Reading a minibinder's interface with a metalloprotease

The starting design was a 66-residue minibinder that lay against its target, a metalloprotease, with one loop alongside the target's N-terminal strand and two helices across the neighboring surface. All structures and binding outcomes described here were computed, and none was measured.

Target sequence: MGVRVRTAVTPNGWWGAYDHRRRLITLRPGLGPIQLKCTLMHELGHAHYGHTGVTGKQEALANRWAAYRLIDFEDMLEVASVEQSSTGVAAALEVMPDVLETYLQLLTRAQLGALRSAALSRVA

Starting binder sequence: NSDLSGSSAIKSIAEVLVDQIKNAKSPSQARRLLKTLISLEEEPGNYFDDEVVKEIKELRKKYGVQ

The two are predicted to dock like this:
């Protein structure tokens, strides 16, 4: 892959940017640890796909790529059995809430059923 | 003019991922990040310097990752 990373001012105040021609990820200064991790993984998704633009499809692919690397379904089940709120779930998984939202949108109906059962076992 | 210090030294993705793994709060997150790092090391044509390779080896032992 040969990807390099720097911290610098980004276009339009974006948290991160990926330049495929240079194989370079730029991260905004001052990101917190979870923000930085999630942003880094998103830009690495652009690198994985070789993205050269900023289209809705490219953003969706990078979001999906990052969510699957940042969240494991078995960990999700465990966290859902003990945490009562989406904010608590995201914190326990050490991800930004929008990463959790992306992950949940990608789950199958069967997986969502399993999560519902895990949450109910918490109170039962 | 005062914002010119906003640019940092350029690091390899491997160096950055090793730092993220070391700062992860949970073993699960560390293992997930480590799996991503290992997949990058396995890509043809990738070169990681000897210190990064050594750190990956130690992290594999620490977190039980193949």
């Amino acid at each position: 892959m040969g990807v390099r990373v720097r911290t610098a001012v980004t276009p339009n105040g974006w948290w991160g940017a990926y330049d495929h021609r240079r194989r370079l990820i730029t991260l905004r200064p001052g990101l917190g640890p979870i923000q930085l991790k999630c942003t880094l993984m998103h830009e690495l998704g652009h690198a994985h796909y070789g993205h050269t633009g900023v289209t809705g499809k490219q953003e969706a692919l990078a979001n999906r790529w990052a969510a699957y690397r940042l969240i494991d379904f078995e960990d999700m089940l465990e966290v859902a059995s003990v945490e009562q709120s989406s904010t608590g779930v995201a914190a326990a998984l050490e991800v930004m809430p929008d990463v959790l939202e992306t992950y949940l949108q990608l789950l199958t109906r069967a997986q969502l059923g399993a999560l519902r059962s895990a949450a109910l076992s918490r109170v039962a | 003019n005062s914002d010119l210090s906003g640019s940092s030294a350029i690091k390899s993705i491997a160096e950055v991922l090793v730092d993220q793994i070391k700062n992860a709060k949970s073993p699960s997150q560390a293992r997930r990040l480590l799996k991503t790092l290992i997949s990058l090391e396995e890509e043809p044509g990738n070169y990681f310097d000897d210190e990064v390779v050594k750190e990956i080896k130690e992290l594999r032992k620490k977190y039980g990752v193949q």

At one end of the interface, binder S8, K11 and I13 made backbone hydrogen bonds with target T7, V5 and V3, respectively. The I13 side chain sat among target V3, V5, L40 and L44, while binder I10 and V16 rested on target R4 and V5. Along the second helix, binder S28, Q29, R32, L33 and T36 met a more polar surface that included target K37, M41, L70 to D72, D75 and E94. Each round was compared with the baseline, the best design up to that point.

Round 1 swapped S to R at position 8, A to G at position 9 and Q to M at position 20. Predicted binding was improved. In the binder's first helix, Q20 had only grazed the target, whereas M20 packed against target K37 and L40. In the loop, R8 gave up serine's bonds to target T7, and G9 made little contact. Methionine suits a leucine and the hydrocarbon stem of a lysine, but no swap was tested alone, so the credit cannot be assigned. All three entered the baseline.

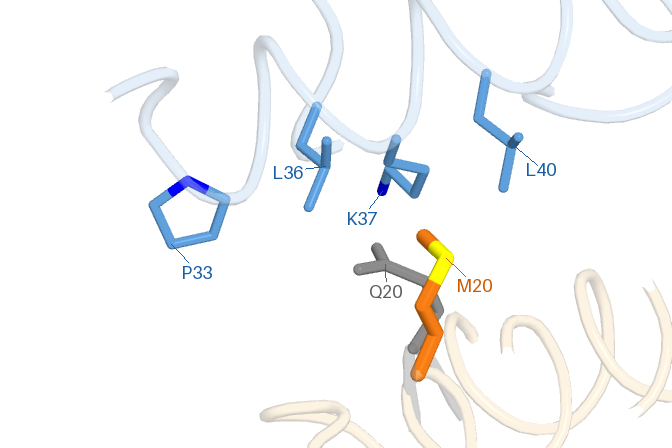
Q to M at position 20 near target P33, L36, K37 and L40, with the old side chain gray, the new one orange and target residues blue. Dashes in these pictures mark polar contacts in a single prediction; the description keeps to bonds found in a majority of the models.

Round 2 swapped N to R at position 46, and predicted binding was essentially unchanged. This loop asparagine had brushed target M1 and G2, and arginine reached a hydrogen bond with the M1 backbone. A bond to a chain end, where water competes, may be worth little. The swap was not kept.

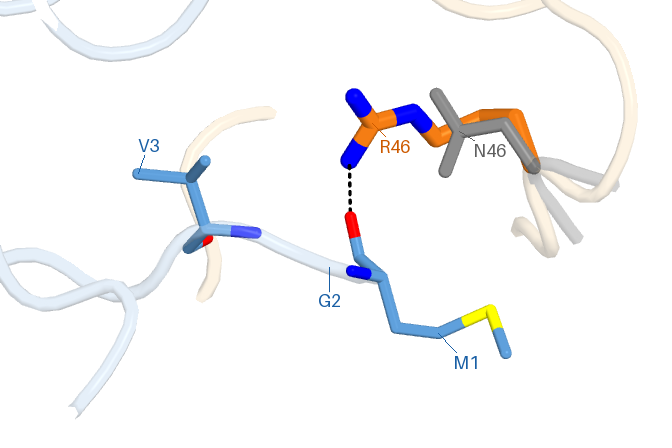
N to R at position 46, with target M1, G2 and V3.

In round 3, E to R at position 43 was neither favored nor disfavored by the calculation. The loop glutamate had scarcely reached target H48, while arginine hydrogen-bonded to it. Even with a reversed charge and an added bond, the variant did not displace the baseline.

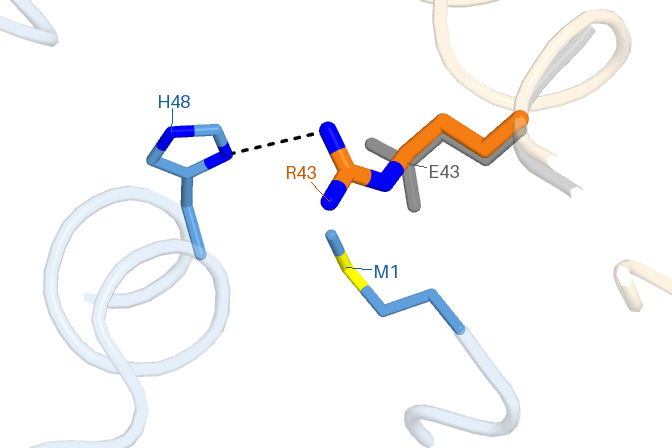
E to R at position 43, with target M1 and H48.

Round 4 tried S to A at position 12. Predicted binding was far weaker. S12 had only lightly touched target V3 and R4, yet the variant could not be placed reliably on the target. Those contacts do not explain the loss. Serine just before a helix often caps it, so its hydroxyl may have organized the segment holding binder K11 and I13. Serine stayed.

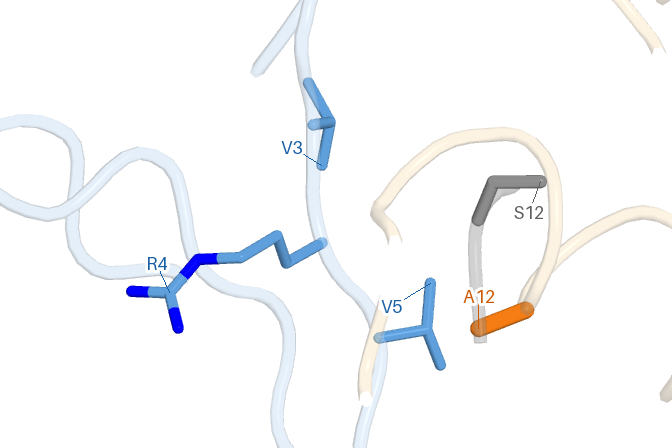
S to A at position 12, beside target V3, R4 and V5.

Round 5 combined K to N at position 11, S to E at position 28 and Q to R at position 29. The modelled interface deteriorated, and the binder sat differently. N11 lost the backbone bond to target V5, and E28 lost serine's hydrogen bond to target D75, which a glutamate might repel. Q29 had engaged target K37 and E94, whereas R29 lay against target R69 and I71 and formed a salt bridge with D72. The new contacts apparently did not make up for the old, and the set was dropped.

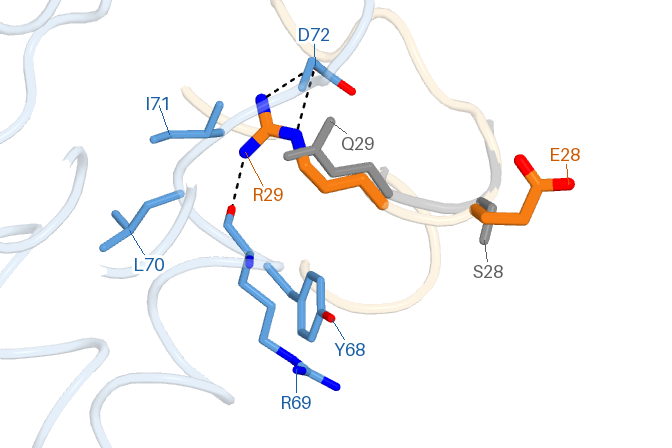
Q to R at position 29 and S to E at position 28 near target Y68 to D72, with the old binder laid onto the new pose.

With E to V at position 43 in round 6, predicted binding stayed about level. Valine lost the faint contact with target H48 and found no other. Since acidic, basic and nonpolar side chains all fared alike, this position seemed to contribute little. The baseline kept E43.

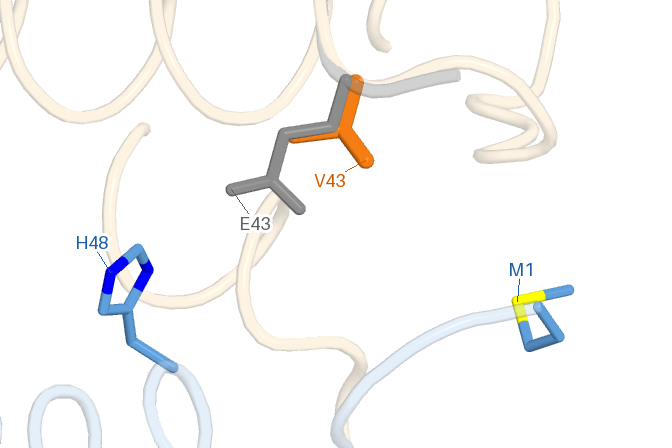
E to V at position 43, with target M1 and H48.

Round 7, I to L at position 13, was predicted to destabilize the complex. Leucine kept the backbone bond to target V3 and the packing against target V3, V5, L40 and L44, and binder M20 and Q29 even gained contacts. The contacts alone therefore give no reason for the result. Isoleucine branches closer to the backbone and may have fitted this hydrophobic patch more closely. It was retained.

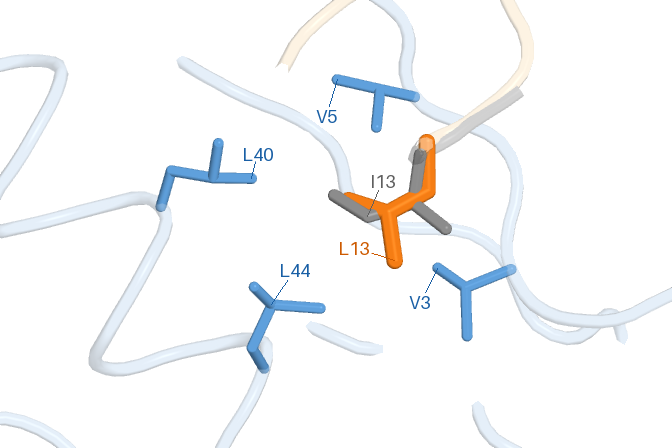
I to L at position 13, among target V3, V5, L40 and L44.

Round 8 swapped S to K at position 28, T to L at position 36 and E to T at position 43. The calculation strongly disfavored the set. Where T36 had rested on target M41, L36 also reached K37 and R69. K28 lost the bond to target D75, and T43 made no lasting contact. The binder shifted, gaining some contacts but losing others, including the bonds from I13 to target V3 and from S26 to target E94. Given the tolerance of position 43, the larger residues at 28 and 36 were the likelier causes. None was kept.

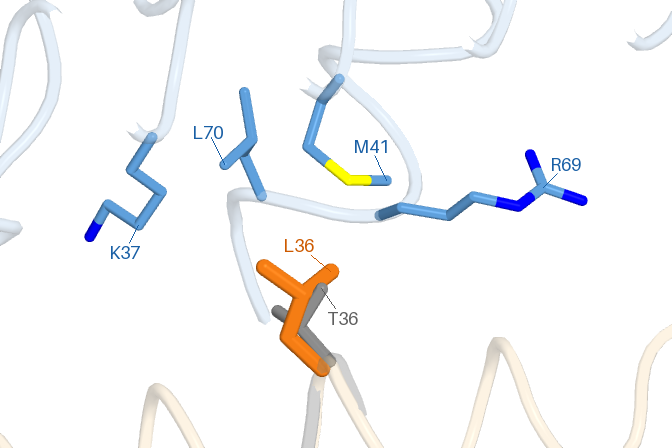
T to L at position 36 near target K37, M41, R69 and L70, with the old binder laid onto the new pose.

Round 9 brought K to D at position 11, V to I at position 16 and N to P at position 46. Predicted binding was greatly reduced, and no dependable pose emerged. Binder K11 and V16 had both engaged target V5, through backbone and side chain respectively. Aspartate is poorly suited to strand pairing, isoleucine adds bulk and proline restricts a loop, so any of them could have contributed. The baseline stood.

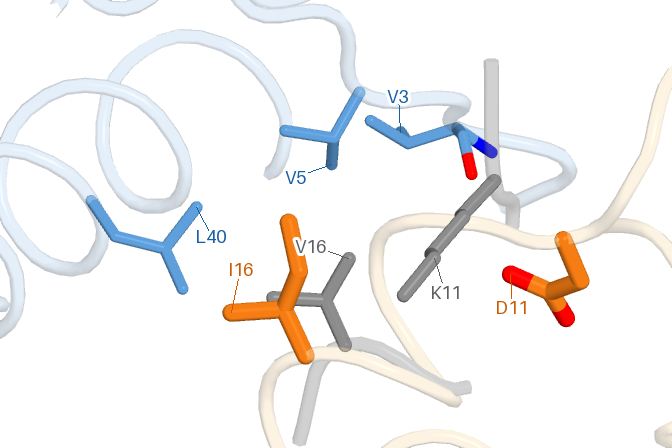
V to I at position 16 and K to D at position 11 near target V3, V5 and L40, with the variant laid onto the earlier pose.

Round 10 swapped R to S at position 8, K to N at position 11 and I to A at position 13. The modelled interface deteriorated sharply, leaving the binder's placement uncertain. R8 had held no stable contact, but K11 and I13 had both bonded to the target backbone. Alanine is probably too small to cover the patch that I13 occupied, although N11 had also been part of the weaker set in round 5. All three were discarded.

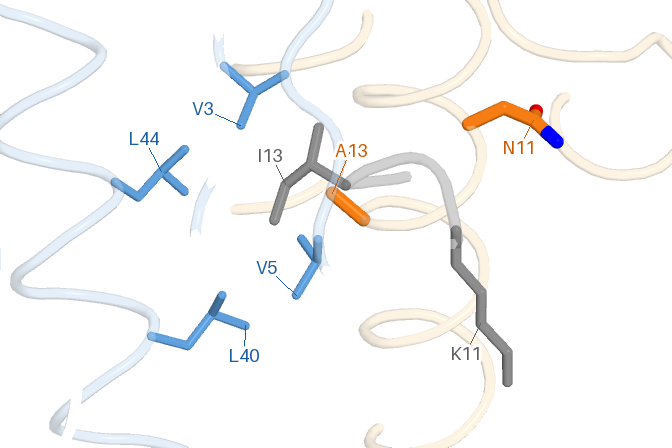
I to A at position 13 and K to N at position 11 near target V3, V5, L40 and L44, with the variant laid onto the earlier pose.

In round 11, M to I at position 20 left predicted binding about the same. Isoleucine packed on target L36 in place of K37 and L40, suggesting that this surface accepted more than one hydrophobic shape. Methionine remained in the baseline.

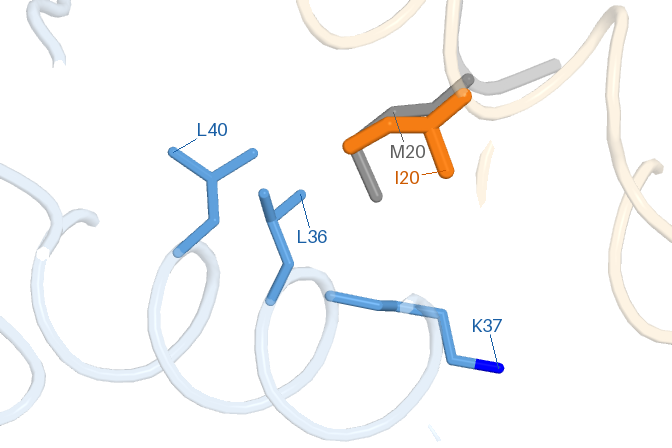
M to I at position 20, with target L36, K37 and L40.

Round 12 joined I to V at position 10, I to M at position 13 and L to D at position 17. Together they were predicted to destabilize the complex severely, and the calculation settled on no trustworthy arrangement. I10 had leaned on target R4, I13 had filled the hydrophobic patch, and L17 had lain at its edge near target L40. A flexible methionine in the patch or a charge beside it could be costly, but the effects were not separated. The set was dropped.

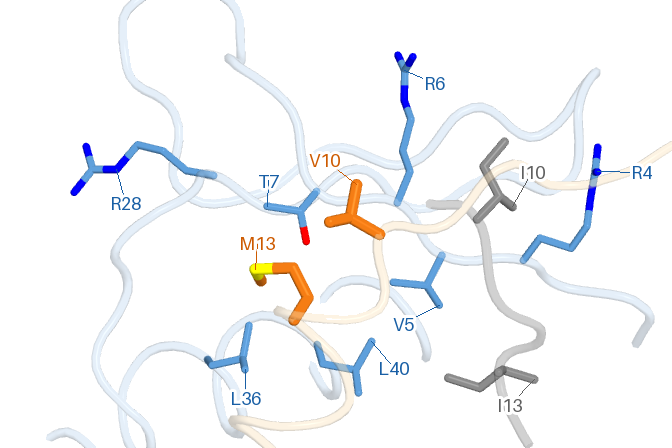
I to M at position 13 and I to V at position 10 near target R4 to T7, L36 and L40, with the variant laid onto the earlier pose.

Round 13 tried I to Y at position 10, with no clear change in predicted binding. Tyrosine kept the contact with target R4 and extended to R6 and L24. An aromatic ring can lie well against arginine, but the wider contact brought no evident gain, and I10 stayed.

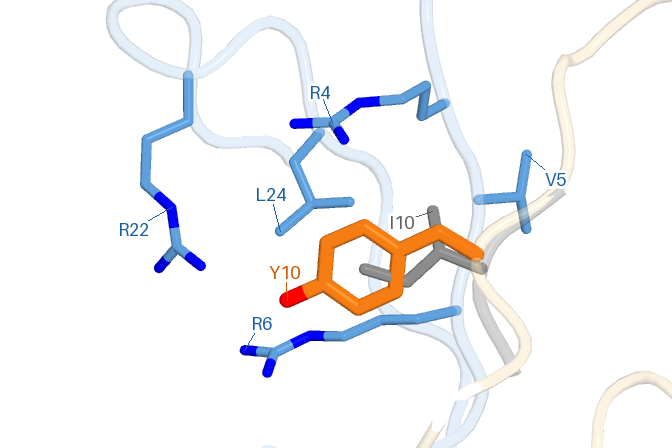
I to Y at position 10, with target R4, V5, R6, R22 and L24.

Round 14 swapped L to Y at position 40 of the binder. Predicted binding was weaker. This second-helix leucine had packed against target L44, whereas tyrosine hydrogen-bonded to the backbone of target V3. Binder M20 also picked up target L36. The lost nonpolar fit may have been worth more than these additions, and leucine was kept.

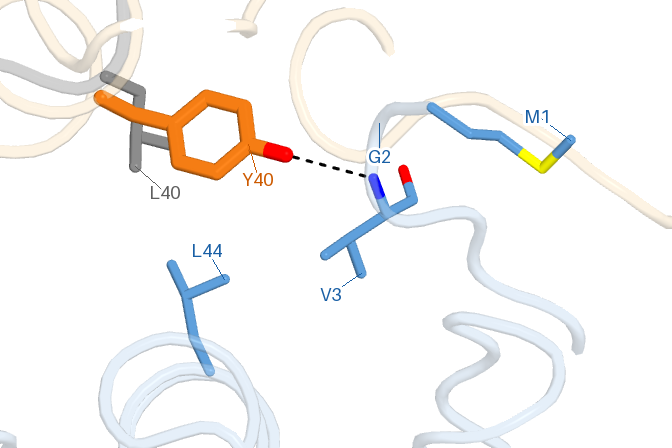
L to Y at binder position 40, with target M1, G2, V3 and L44.

Round 15 swapped R to L at position 32. Predicted binding was stronger. From the second helix, arginine had formed a salt bridge with target D75 and hydrogen bonds to the backbone of target L70 and L93, but it had also sat close to the positive charge of target K37. Leucine packed on target I71 and D72, and binder K25 regained contact with target E94. Relief of repulsion, along with nonpolar packing, plausibly outweighed the lost polar bonds. L32 joined the baseline.

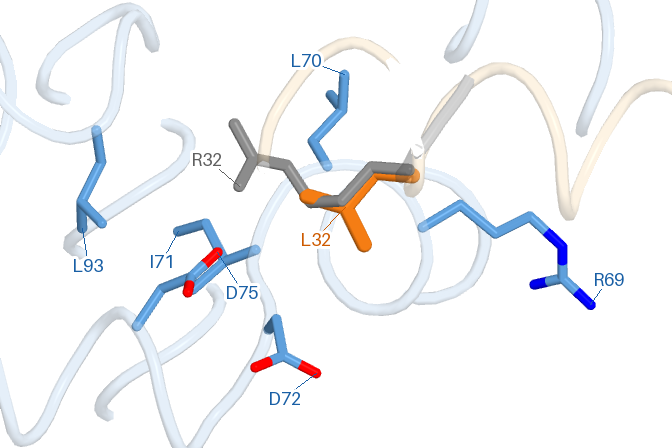
R to L at position 32, with target R69 to D72, D75 and L93.

Round 16 combined K to Y at position 11, L to R at position 32 and S to E at position 39. The calculation showed no real preference. Y11 kept the backbone bond to target V5, E39 formed a salt bridge with target R69, and binder K25 lost target E94. This time R32 packed on target I71 and D72, as leucine had, and bridged to D72. Arginine may have been acceptable in this different arrangement, or the other swaps may have compensated for it. The baseline was unchanged.

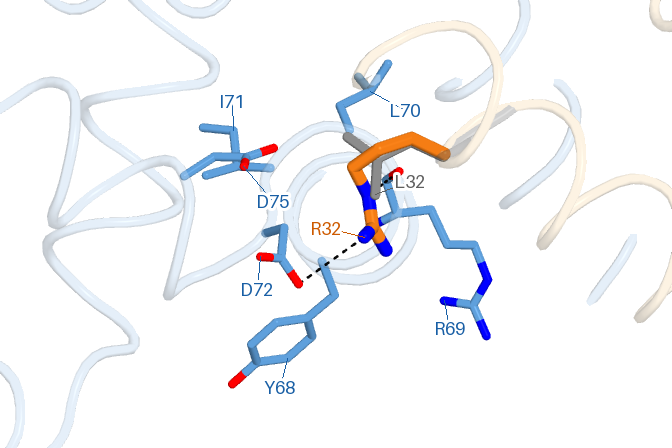
L to R at position 32, with target Y68 to D72 and D75.

Round 17 swapped S to G at position 5, I to K at position 10 and L to E at position 32. Predicted binding was much reduced, and the binder took another pose. Position 5 had no stable contact before or after. K10 lost target R4, and E32 left target I71 and D72, only skimming R69. Both swaps put like charges together, lysine by R4 and glutamate by D72 and D75, which offers a plausible though unisolated cause. None was carried forward.

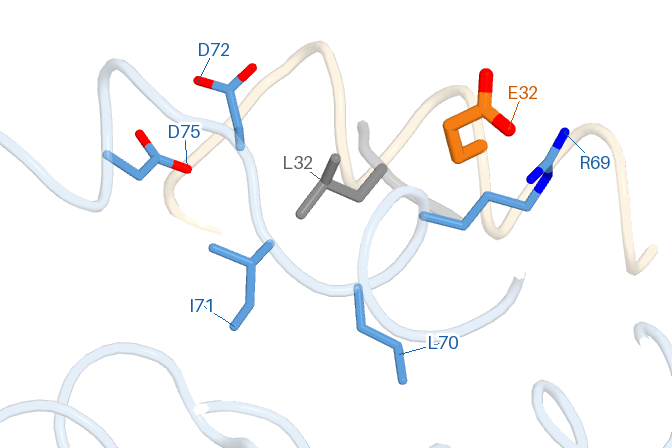
L to E at position 32, with target R69 to D72 and D75.

Round 18 tested S to E at position 39 alone, and predicted binding was effectively unchanged. The second-helix serine had made no lasting contact, while glutamate again paired with target R69. The attraction may only have repaid the cost of taking both charges partly out of water. S39 stayed.

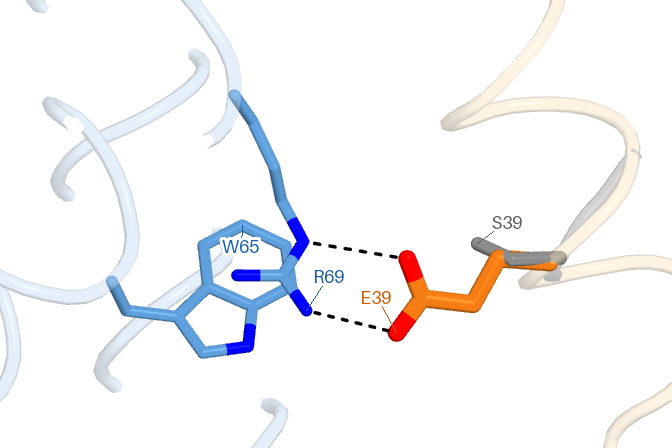
S to E at position 39, with target W65 and R69.

The best design overall was the baseline from round 15, which differed from the start by R8, G9, M20 and L32. Its predicted binding was far stronger than that of the starting design, and its interface was modelled with confidence.

Final binder sequence: NSDLSGSRGIKSIAEVLVDMIKNAKSPSQARLLLKTLISLEEEPGNYFDDEVVKEIKELRKKYGVQ

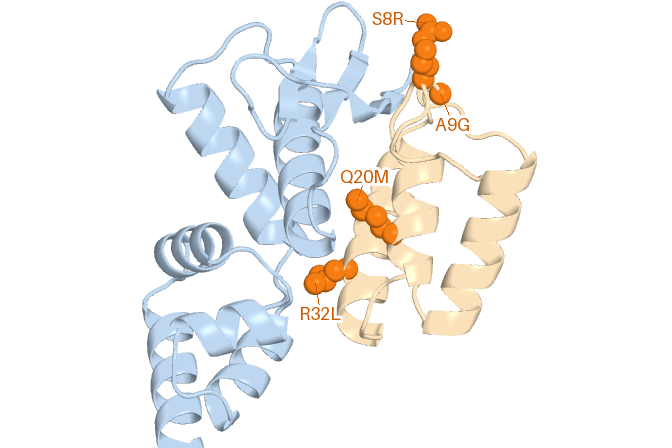
The whole final complex, with the target pale blue, the binder pale orange and the side chains that differ from the start as orange spheres.

Against this target, the predictions favored a binder whose backbone at positions 11 and 13 paired with target V5 and V3, with serine between them at 12. They favored isoleucine at 13 on the patch formed by target V3, V5, L40 and L44, supported in the best design by V16. Isoleucine or tyrosine served at binder position 10, methionine or isoleucine at 20, and leucine was preferred to tyrosine at 40. On the more polar side, the favored arrangement had a small hydrogen-bonding S28 at target D75, Q29 and L33 at target K37, T36 on target M41, K25 on target E94, and a nonpolar leucine at 32 against target I71 and D72.

The predictions argued against alanine at 12 and even the conservative leucine at 13. Less certainly, since the swaps came in groups, they argued against a charge beside the hydrophobic patch, like charges facing target R4 or the D72 and D75 pair, and larger residues at 28 and 36. Added hydrogen bonds or salt bridges from binder positions 39, 43 and 46 brought no predicted gain.